# Side-chain replacements in a nanobody designed against the HigA antidote protein

The target is a bacterial HigA family addiction module antidote protein: MMRNQMRPIHPGEILREEFVVPFGMSGNALARALHVPANRINAILNESRNLTADTALRLARFFGTTPEFWMNLQKTYELRLAEVSTGVVIQRSIKPNQPGLASPDRSSSPKRSKKVA

The starting nanobody, numbered sequentially along its chain, is: QVQLVESGGGSVQAGGSLRLSCAASGNTSGMLLMGWFRQGPGKEREGVASITTPQGEKYYTDSVKGRFTISQDNAKNTIYLQMNSLKPEDTAMYFCAGLQLLKLSPGSYSLRHYWGRGTQVTVSS

Predicted starting complex, target first:
């Protein structure tokens, strides 16, 4: 069954469920390979600690990803967590500074290319 | 999509050796990790050894350290498991596994897991 994509997904879930567990690693073994304290890795795997840029660089080096792969997971998690907790309040209380959302007037012109700035 | 095919299983006496192979075919771009798992009779599946591809960093579970060696041949998209000093408790179905990272667009990725059908290793006392 496909997971609900709207829930916040901590990068530790991805590291644990896609990398560590399927390949029989332990958090302690990974921490040794990354040259960091075991509690840093184990806390990330338990989703109690954010994944920092330093950890992202080490994971990228070890696994052959980009550092941006890991940082994008952390960024997405933080945005989704905030959206779930305060997103409706923010949408109701803060007006957009520009009418940049798709409006009927902008889409009424036939055969116009949208410019991207 | 990637297909993983194991070979090299069989029956040996305790103390003997076997070499397993796992060939990856299809679109193998973005393979990050390959490894070996095993499942013995009445036991849960457990990891044995893994290797990062293409960097070649290796990991072994404690029970096989010093006896098993994982290696790769990148030109053939193949990993190997050299199993020496085999013990009856190494008897299991051995599975190859792979993890692939595909970049769909900037900031958008797909992680895909692949499993082989397995190859039987039987070690008699």
């Amino acid at each position: 069954m496909m997971r609900n994509q709207m829930r916040p997904i901590h990068p530790g879930e991805i590291l644990r469920e896609e990398f560590v567990v399927p390949f029989g690693m332990s958090g302690n073994a990974l921490a040794r390979a990354l040259h960091v304290p075991a509690n840093r890795i184990n806390a990330i795997l338990n989703e109690s600690r954010n994944l920092t840029a330093d950890t992202a660089l080490r994971l990228a080096r070890f696994f052959g990803t980009t550092p941006e792969f890991w940082m994008n997971l952390q960024k997405t998690y933080e945005l989704r967590l905030a959206e779930v907790s305060t997103g409706v309040v923010i949408q109701r209380s803060i007006k957009p500074n520009q009418p940049g959302l798709a409006s009927p007037d902008r889409s009424s012109s036939p055969k116009r290319s949208k410019k991207v700035a | 999509q990637v297909q993983l095919v194991e070979s090299g299983g069989g029956s040996v006496q305790a103390g003997g050796s076997l070499r397993l192979s796992c060939a990856a075919s299809g679109n193998t771009s973005g393979m990050l990790l390959m490894g070996w798992f095993r499942q013995g009779p009445g036991k849960e599946r457990e990891g044995v050894a893994s290797i990062t591809t293409p960097q070649g960093e290796k990991y072994y579970t404690d029970s096989v350290k010093g006896r098993f060696t994982i290696s790769q041949d990148n030109a053939k998209n193949t990993i190997y498991l050299q199993m020496n000093s085999l013990k009856p408790e190494d008897t299991a179905m051995y599975f190859c596994a792979g993890l692939q990272l595909l970049k769909l667009s900037p900031g958008s990725y797909s992680l895909r897991h692949y499993w082989g059908r397995g190859t039987q290793v039987t070690v008699s006392s």

All structures and effects on binding described here are computational predictions rather than measurements.

## L33W, S50W, Y59T and Y109S

The first design combines L33W in CDR1, S50W and Y59T in CDR2, and Y109S in CDR3, and predicted binding is greatly reduced. In the starting nanobody, L33 lies against target F23, M25 and F63, while S50, Y59 and Y109 meet target F23, M25 and F69, respectively. The variant has no reliable pose, so its contacts are unknown. The tryptophans may crowd the area around F23 while the loss of the tyrosines removes hydrophobic contact. The starting sequence remains the template, the best design so far and the basis for the next.

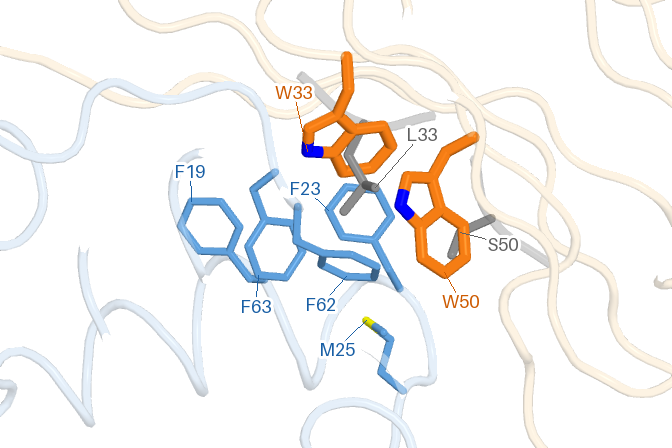
Binder replacements L33W and S50W are shown near target F23, M25 and F63, with old side chains in gray, new ones in orange and target residues in blue. Here and below, any dashes link polar atoms that lie close in one sampled model; the text goes by what most predictions agree on, which may be fewer bonds.

## L33F

With L33F alone, predicted affinity is lower than that of the template. The leucine fits among target F23, M25 and F63, whereas the phenylalanine variant cannot be placed with confidence. Both side chains are hydrophobic, which suggests that the difficulty lies in the size or shape of the rigid ring.

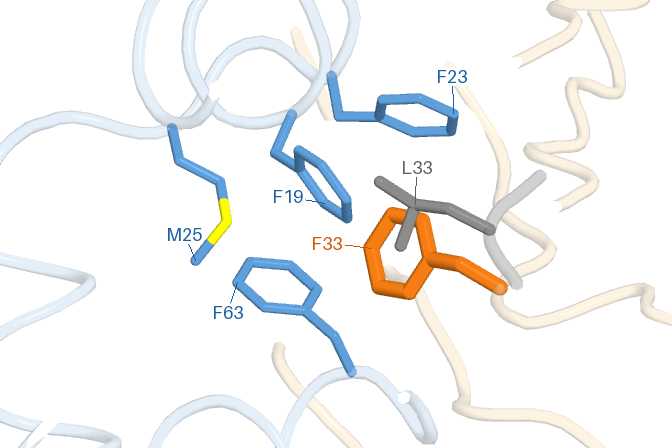
Binder replacement L33F is shown with target F19, F23, M25 and F63.

## Y59D

The CDR2 replacement Y59D reduces predicted binding. The template's tyrosine rests against M25 in a target loop, a common pairing of an aromatic ring with methionine. No dependable complex emerges with aspartate, which is probably too short to cover M25 and would bring a charge to a nonpolar surface.

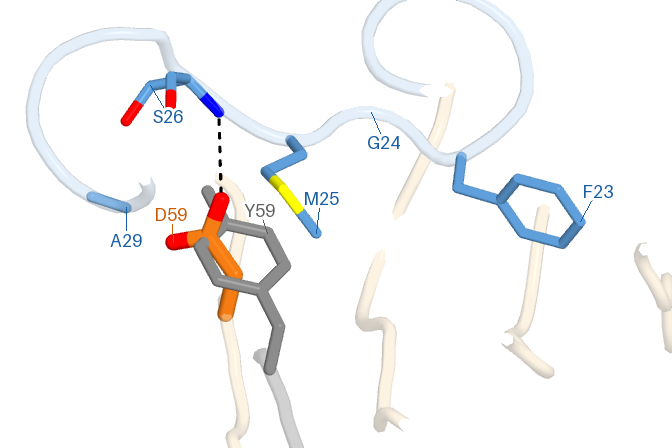
Binder replacement Y59D appears beside target F23, G24, M25, S26 and A29.

## T52W, Q55I, G98L and L99M

Combining T52W and Q55I in CDR2 with G98L and L99M in CDR3 gives much lower predicted affinity. In the template, T52 contacts target F62, and Q55 hydrogen-bonds to the backbone of target R61. Binder G98 grazes target F23, and L99 lies against both F19 and F23. Isoleucine cannot form a side-chain hydrogen bond, and the added bulk at 52 and 98 may not fit, but the variant's pose is too uncertain to distinguish these explanations.

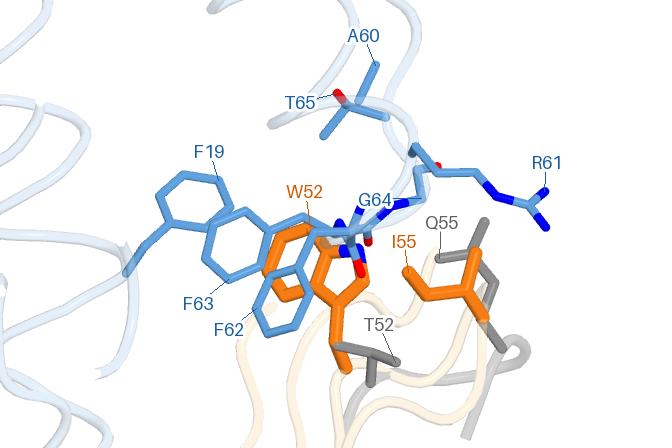
Binder replacements Q55I and T52W are overlaid on the template's pose near target R61, F62 and F63.

## L32I, E57W, Y59S and Y109V

Predicted binding is reduced for the design carrying L32I, E57W, Y59S and Y109V. These positions span all three CDRs. In the template, L32 meets target F19, G64 and T65, while E57, Y59 and Y109 meet target F62, M25 and F69, respectively. The new contacts cannot be assigned reliably. Loss of the tyrosine rings is a plausible cause, although the altered branching at 32 or the bulk at 57 could also matter.

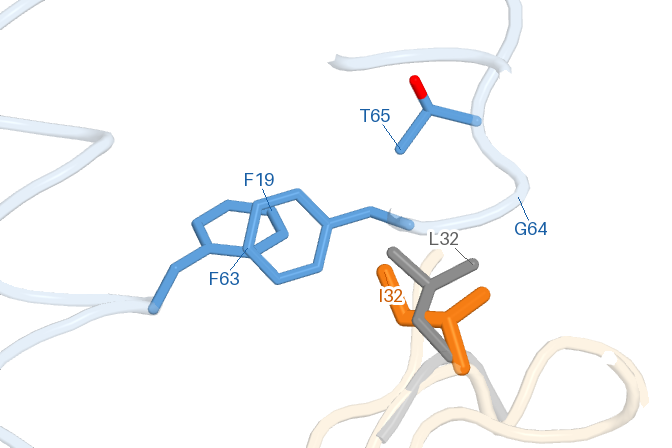
Binder replacement L32I is drawn with target F19, F63, G64 and T65.

## L32R and L101D

Together, L32R and L101D sharply lower predicted affinity. Both template leucines touch target T65, with L32 also reaching F19 and G64, and L101 in CDR3 reaching F69. The variant yields no convincing complex. Burying a charge beside aromatic rings means stripping away its water, a cost that probably goes unrepaid here.

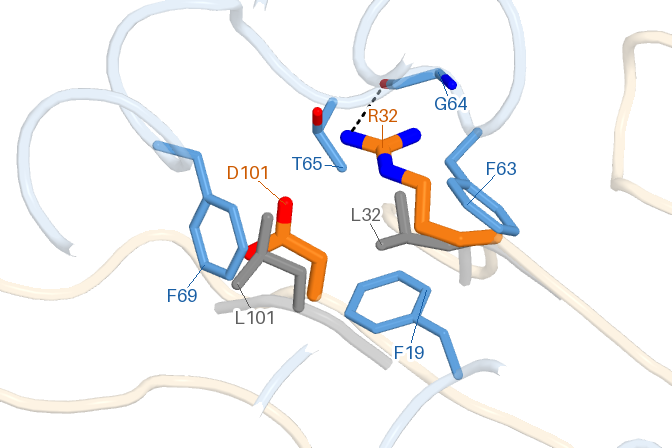
Binder replacements L32R and L101D are shown near target F19, T65 and F69.

## L32S and H113M

The pair L32S and H113M strongly reduces predicted binding. In the template, H113 of CDR3 hydrogen-bonds to the side chain and backbone of target E18 and touches P22. Methionine cannot reproduce those bonds, and serine at 32 offers target F19 little nonpolar surface. Either loss could explain why this variant has no well-defined placement.

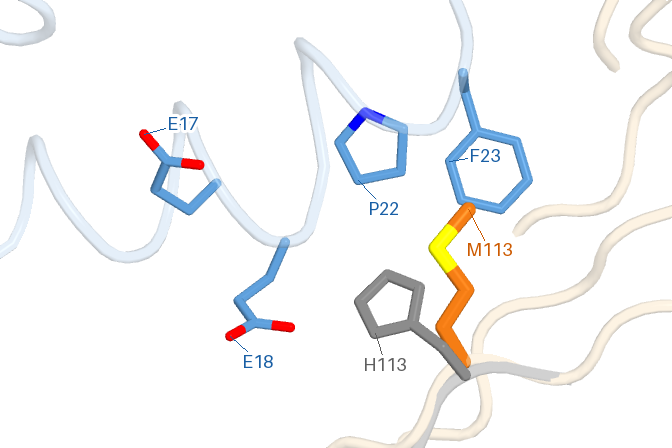
Binder replacement H113M is laid onto the template's pose beside target E17, E18, P22 and F23.

## T52V and P54V

With T52V and P54V in CDR2, predicted binding is greatly improved. Where T52 contacts only target F62, V52 reaches both F62 and F63. Valine resembles threonine in shape but has a methyl in place of the hydroxyl, which should suit these aromatic helix residues. Binder P54 has no steady contact, whereas V54 brushes target F63 and G64, and elsewhere binder Y109 gains a hydrogen bond to target T66. Removing the proline may also let the loop settle differently, so the gain belongs to the pair. This design becomes the template.

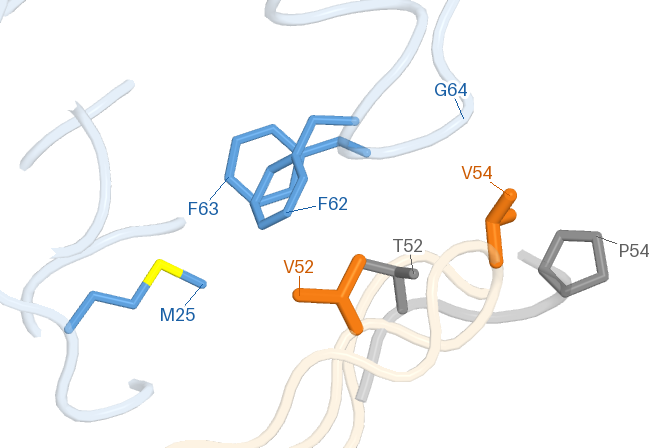
Binder replacements T52V and P54V appear with target M25, F62, F63 and G64.

## S50R, V54M, Y59D and H113Y

Introducing S50R, V54M, Y59D and H113Y into the new template makes predicted affinity much lower. The template's small S50 sits against target F23 and hydrogen-bonds to its backbone, a close approach that arginine is unlikely to manage. Binder Y59 covers target M25, H113 bonds to target E18, and V54 makes only marginal contact. The variant's pose is unresolved, and although Y59D is already unfavorable alone, the other replacements may add to the loss.

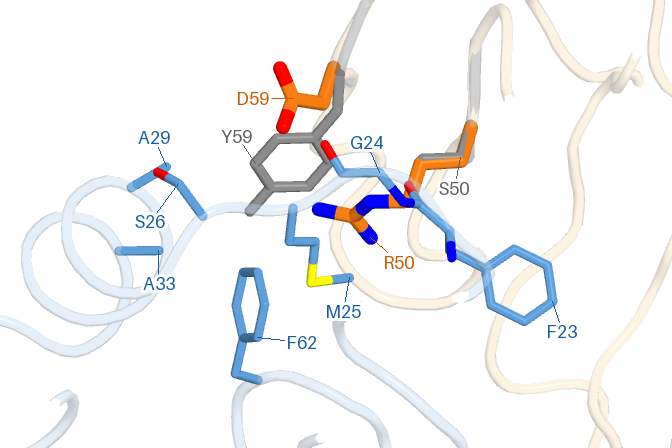
Binder replacements S50R and Y59D are superimposed on the template's pose near target F23, G24 and M25.

## L33I

The single replacement L33I improves predicted binding. In the template, L33 touches target F19, F23, M25 and F63, and isoleucine keeps the phenylalanine contacts while giving up M25. The contacts alone therefore do not explain the gain. Given the result for L33F, one inference is that this aromatic cluster is sensitive to shape and accommodates isoleucine particularly well. I33 joins V52 and V54 in the template.

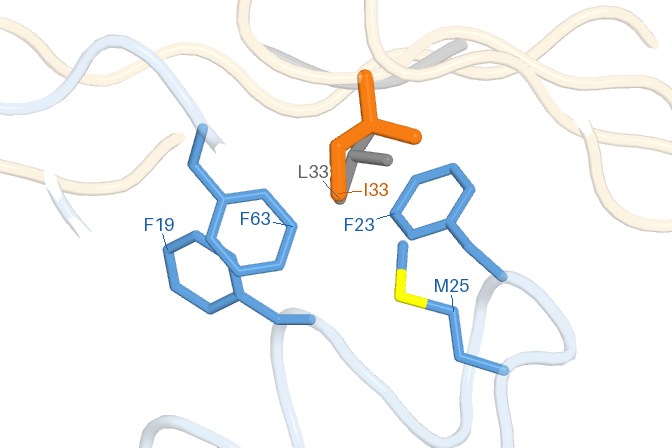
Binder replacement L33I is shown among target F19, F23, M25 and F63.

## I33V, S50G, A97Q and L101I

Predicted affinity is far lower with I33V, S50G, A97Q and L101I. In the template, I33 and S50 both contact target F23, A97 just reaches it, and L101 lies against target T65 and F69. No trustworthy pose is available for comparison. Shortening residues 33 and 50 may leave gaps around F23, while glutamine at 97 may push a larger polar group toward the same ring.

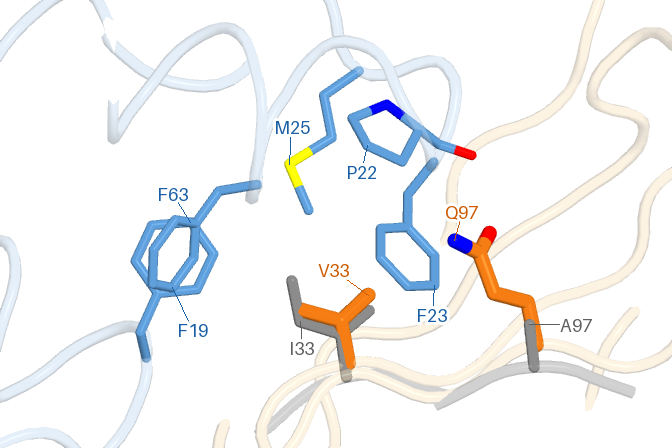
Binder replacements I33V and A97Q are drawn near target F19, P22, F23 and F63.

## M34V, G98Q, L99Y and Y109F

The design with M34V, G98Q, L99Y and Y109F shows greatly reduced predicted binding. Template residues M34 and G98 lie at the fringe of target F23, L99 contacts F19 and F23, and Y109 rests on target F69 while hydrogen-bonding to T66. Phenylalanine lacks the tyrosine hydroxyl, and larger residues at 98 and 99 may crowd the interface. Both readings are tentative, since the variant cannot be positioned reliably.

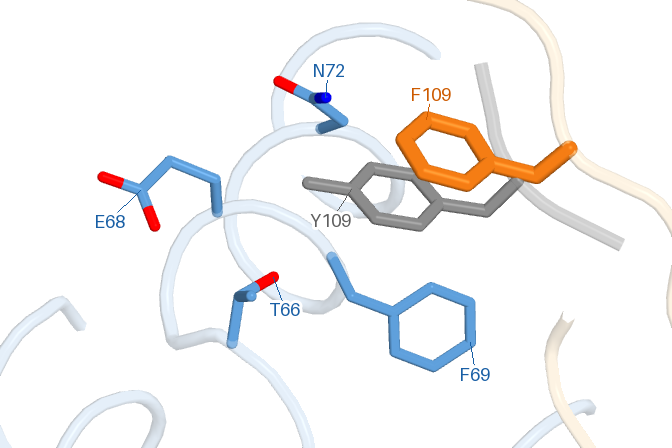
Binder replacement Y109F is overlaid on the template's pose with target T66, E68, F69 and N72.

## L32F, I33L, S50R and G107Q

When L32F, I33L, S50R and G107Q are combined, predicted affinity is much lower. The template's L32 meets target F19 and T65, I33 and S50 engage target F23, and G107 skims target N72, while the variant's contacts are uncertain. I33L undoes an earlier gain, and phenylalanine may be too bulky at 32. S50R again accompanies a large loss, consistent with limited room at 50, although it is not tested alone.

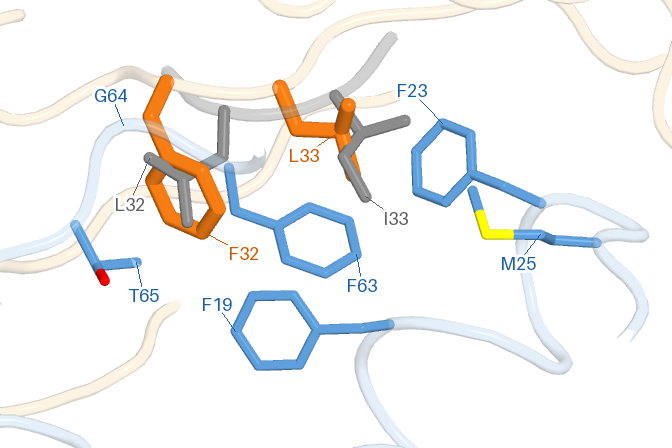
Binder replacements L32F and I33L appear beside target F19, F23, F63 and T65.

## Q55N, G56S, E57V and S105G

Predicted binding is improved by Q55N, G56S and E57V in CDR2 together with S105G in CDR3. Binder Q55 touches target F62 and hydrogen-bonds to the backbone of R61, whereas the shorter N55 bonds to the backbone of F62. V57 keeps the contact that E57 makes with F62, now without a charge, and binder V54 settles against target G64. Binder residues 56 and 105 have no steady contact before or after, though they could affect loop shape. A closer, less polar fit of CDR2 is a plausible explanation, but no replacement is isolated. All four enter the template.

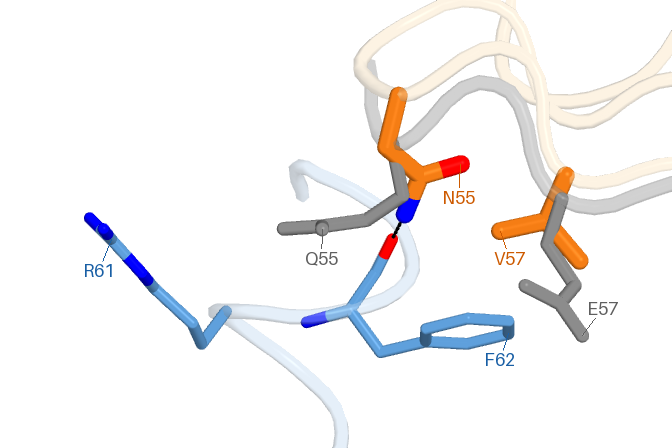
Binder replacements Q55N and E57V are shown with target R61 and F62.

## L32N and S110R

With L32N and S110R, predicted affinity is lower. Binder N32 forms hydrogen bonds to the backbone of target F63 and G64 but loses the leucine's contacts with F19 and T65. Position 110 in CDR3 has no steady contact as either serine or arginine. Elsewhere, binder I33 gains contact with target M25, and N55 with F62. The new interactions apparently fail to compensate for the lost hydrophobic contact, though an indirect effect of R110 cannot be excluded. Neither replacement is kept.

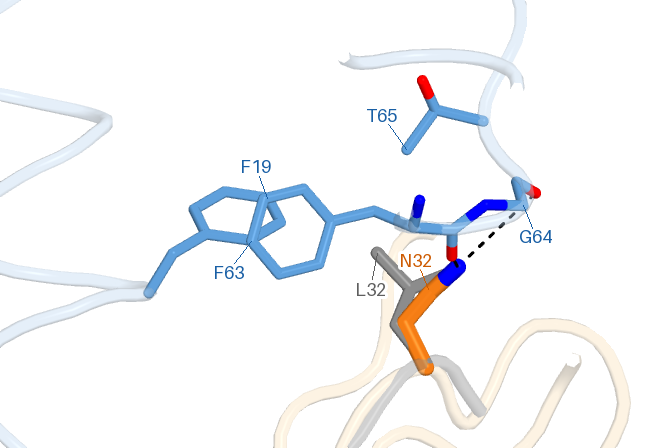
Binder replacement L32N is drawn with target F19, F63, G64 and T65.

## The design carrying L33I, T52V, P54V, Q55N, G56S, E57V and S105G

The best design overall has much higher predicted affinity than the starting nanobody and a confidently modelled interface. Its sequence is: QVQLVESGGGSVQAGGSLRLSCAASGNTSGMLIMGWFRQGPGKEREGVASIVTVNSVKYYTDSVKGRFTISQDNAKNTIYLQMNSLKPEDTAMYFCAGLQLLKLGPGSYSLRHYWGRGTQVTVSS

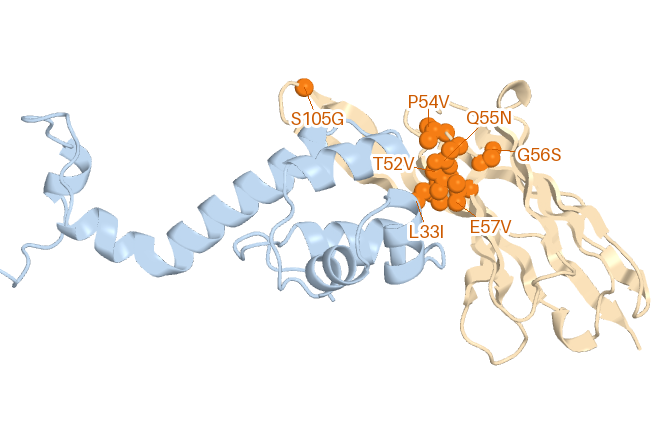
The whole final complex is shown with the target in pale blue, the binder in pale orange and side chains that differ from the start as orange spheres.

The predictions favor a binder that covers the target's aromatic surface (F19, F23, F62, F63 and F69) mainly with medium-sized aliphatic side chains. Binder L32, I33 and L99 gather around target F19 and F23, supported by framework F37, while L101 and L111 extend the cover to target F69. In CDR2, compact valines at 52, 54 and 57 suit the target stretch from F62 to G64. Tyrosines at binder positions 59 and 109 cover target M25 and F69.

The favored polar groups have specific partners: binder S50 and N55 bond to the backbone of target F23 and F62, Y109 to target T66, and H113 to target E18. The predictions disfavor phenylalanine at 33 and aspartate at 59, each tested alone. Less directly, the combined replacements argue against bulky residues at 50 and 98, polar or charged residues at 32 and 101, and the loss of Y109 or H113. On the whole, they favor modest changes that refine the hydrophobic fit while preserving these hydrogen bonds.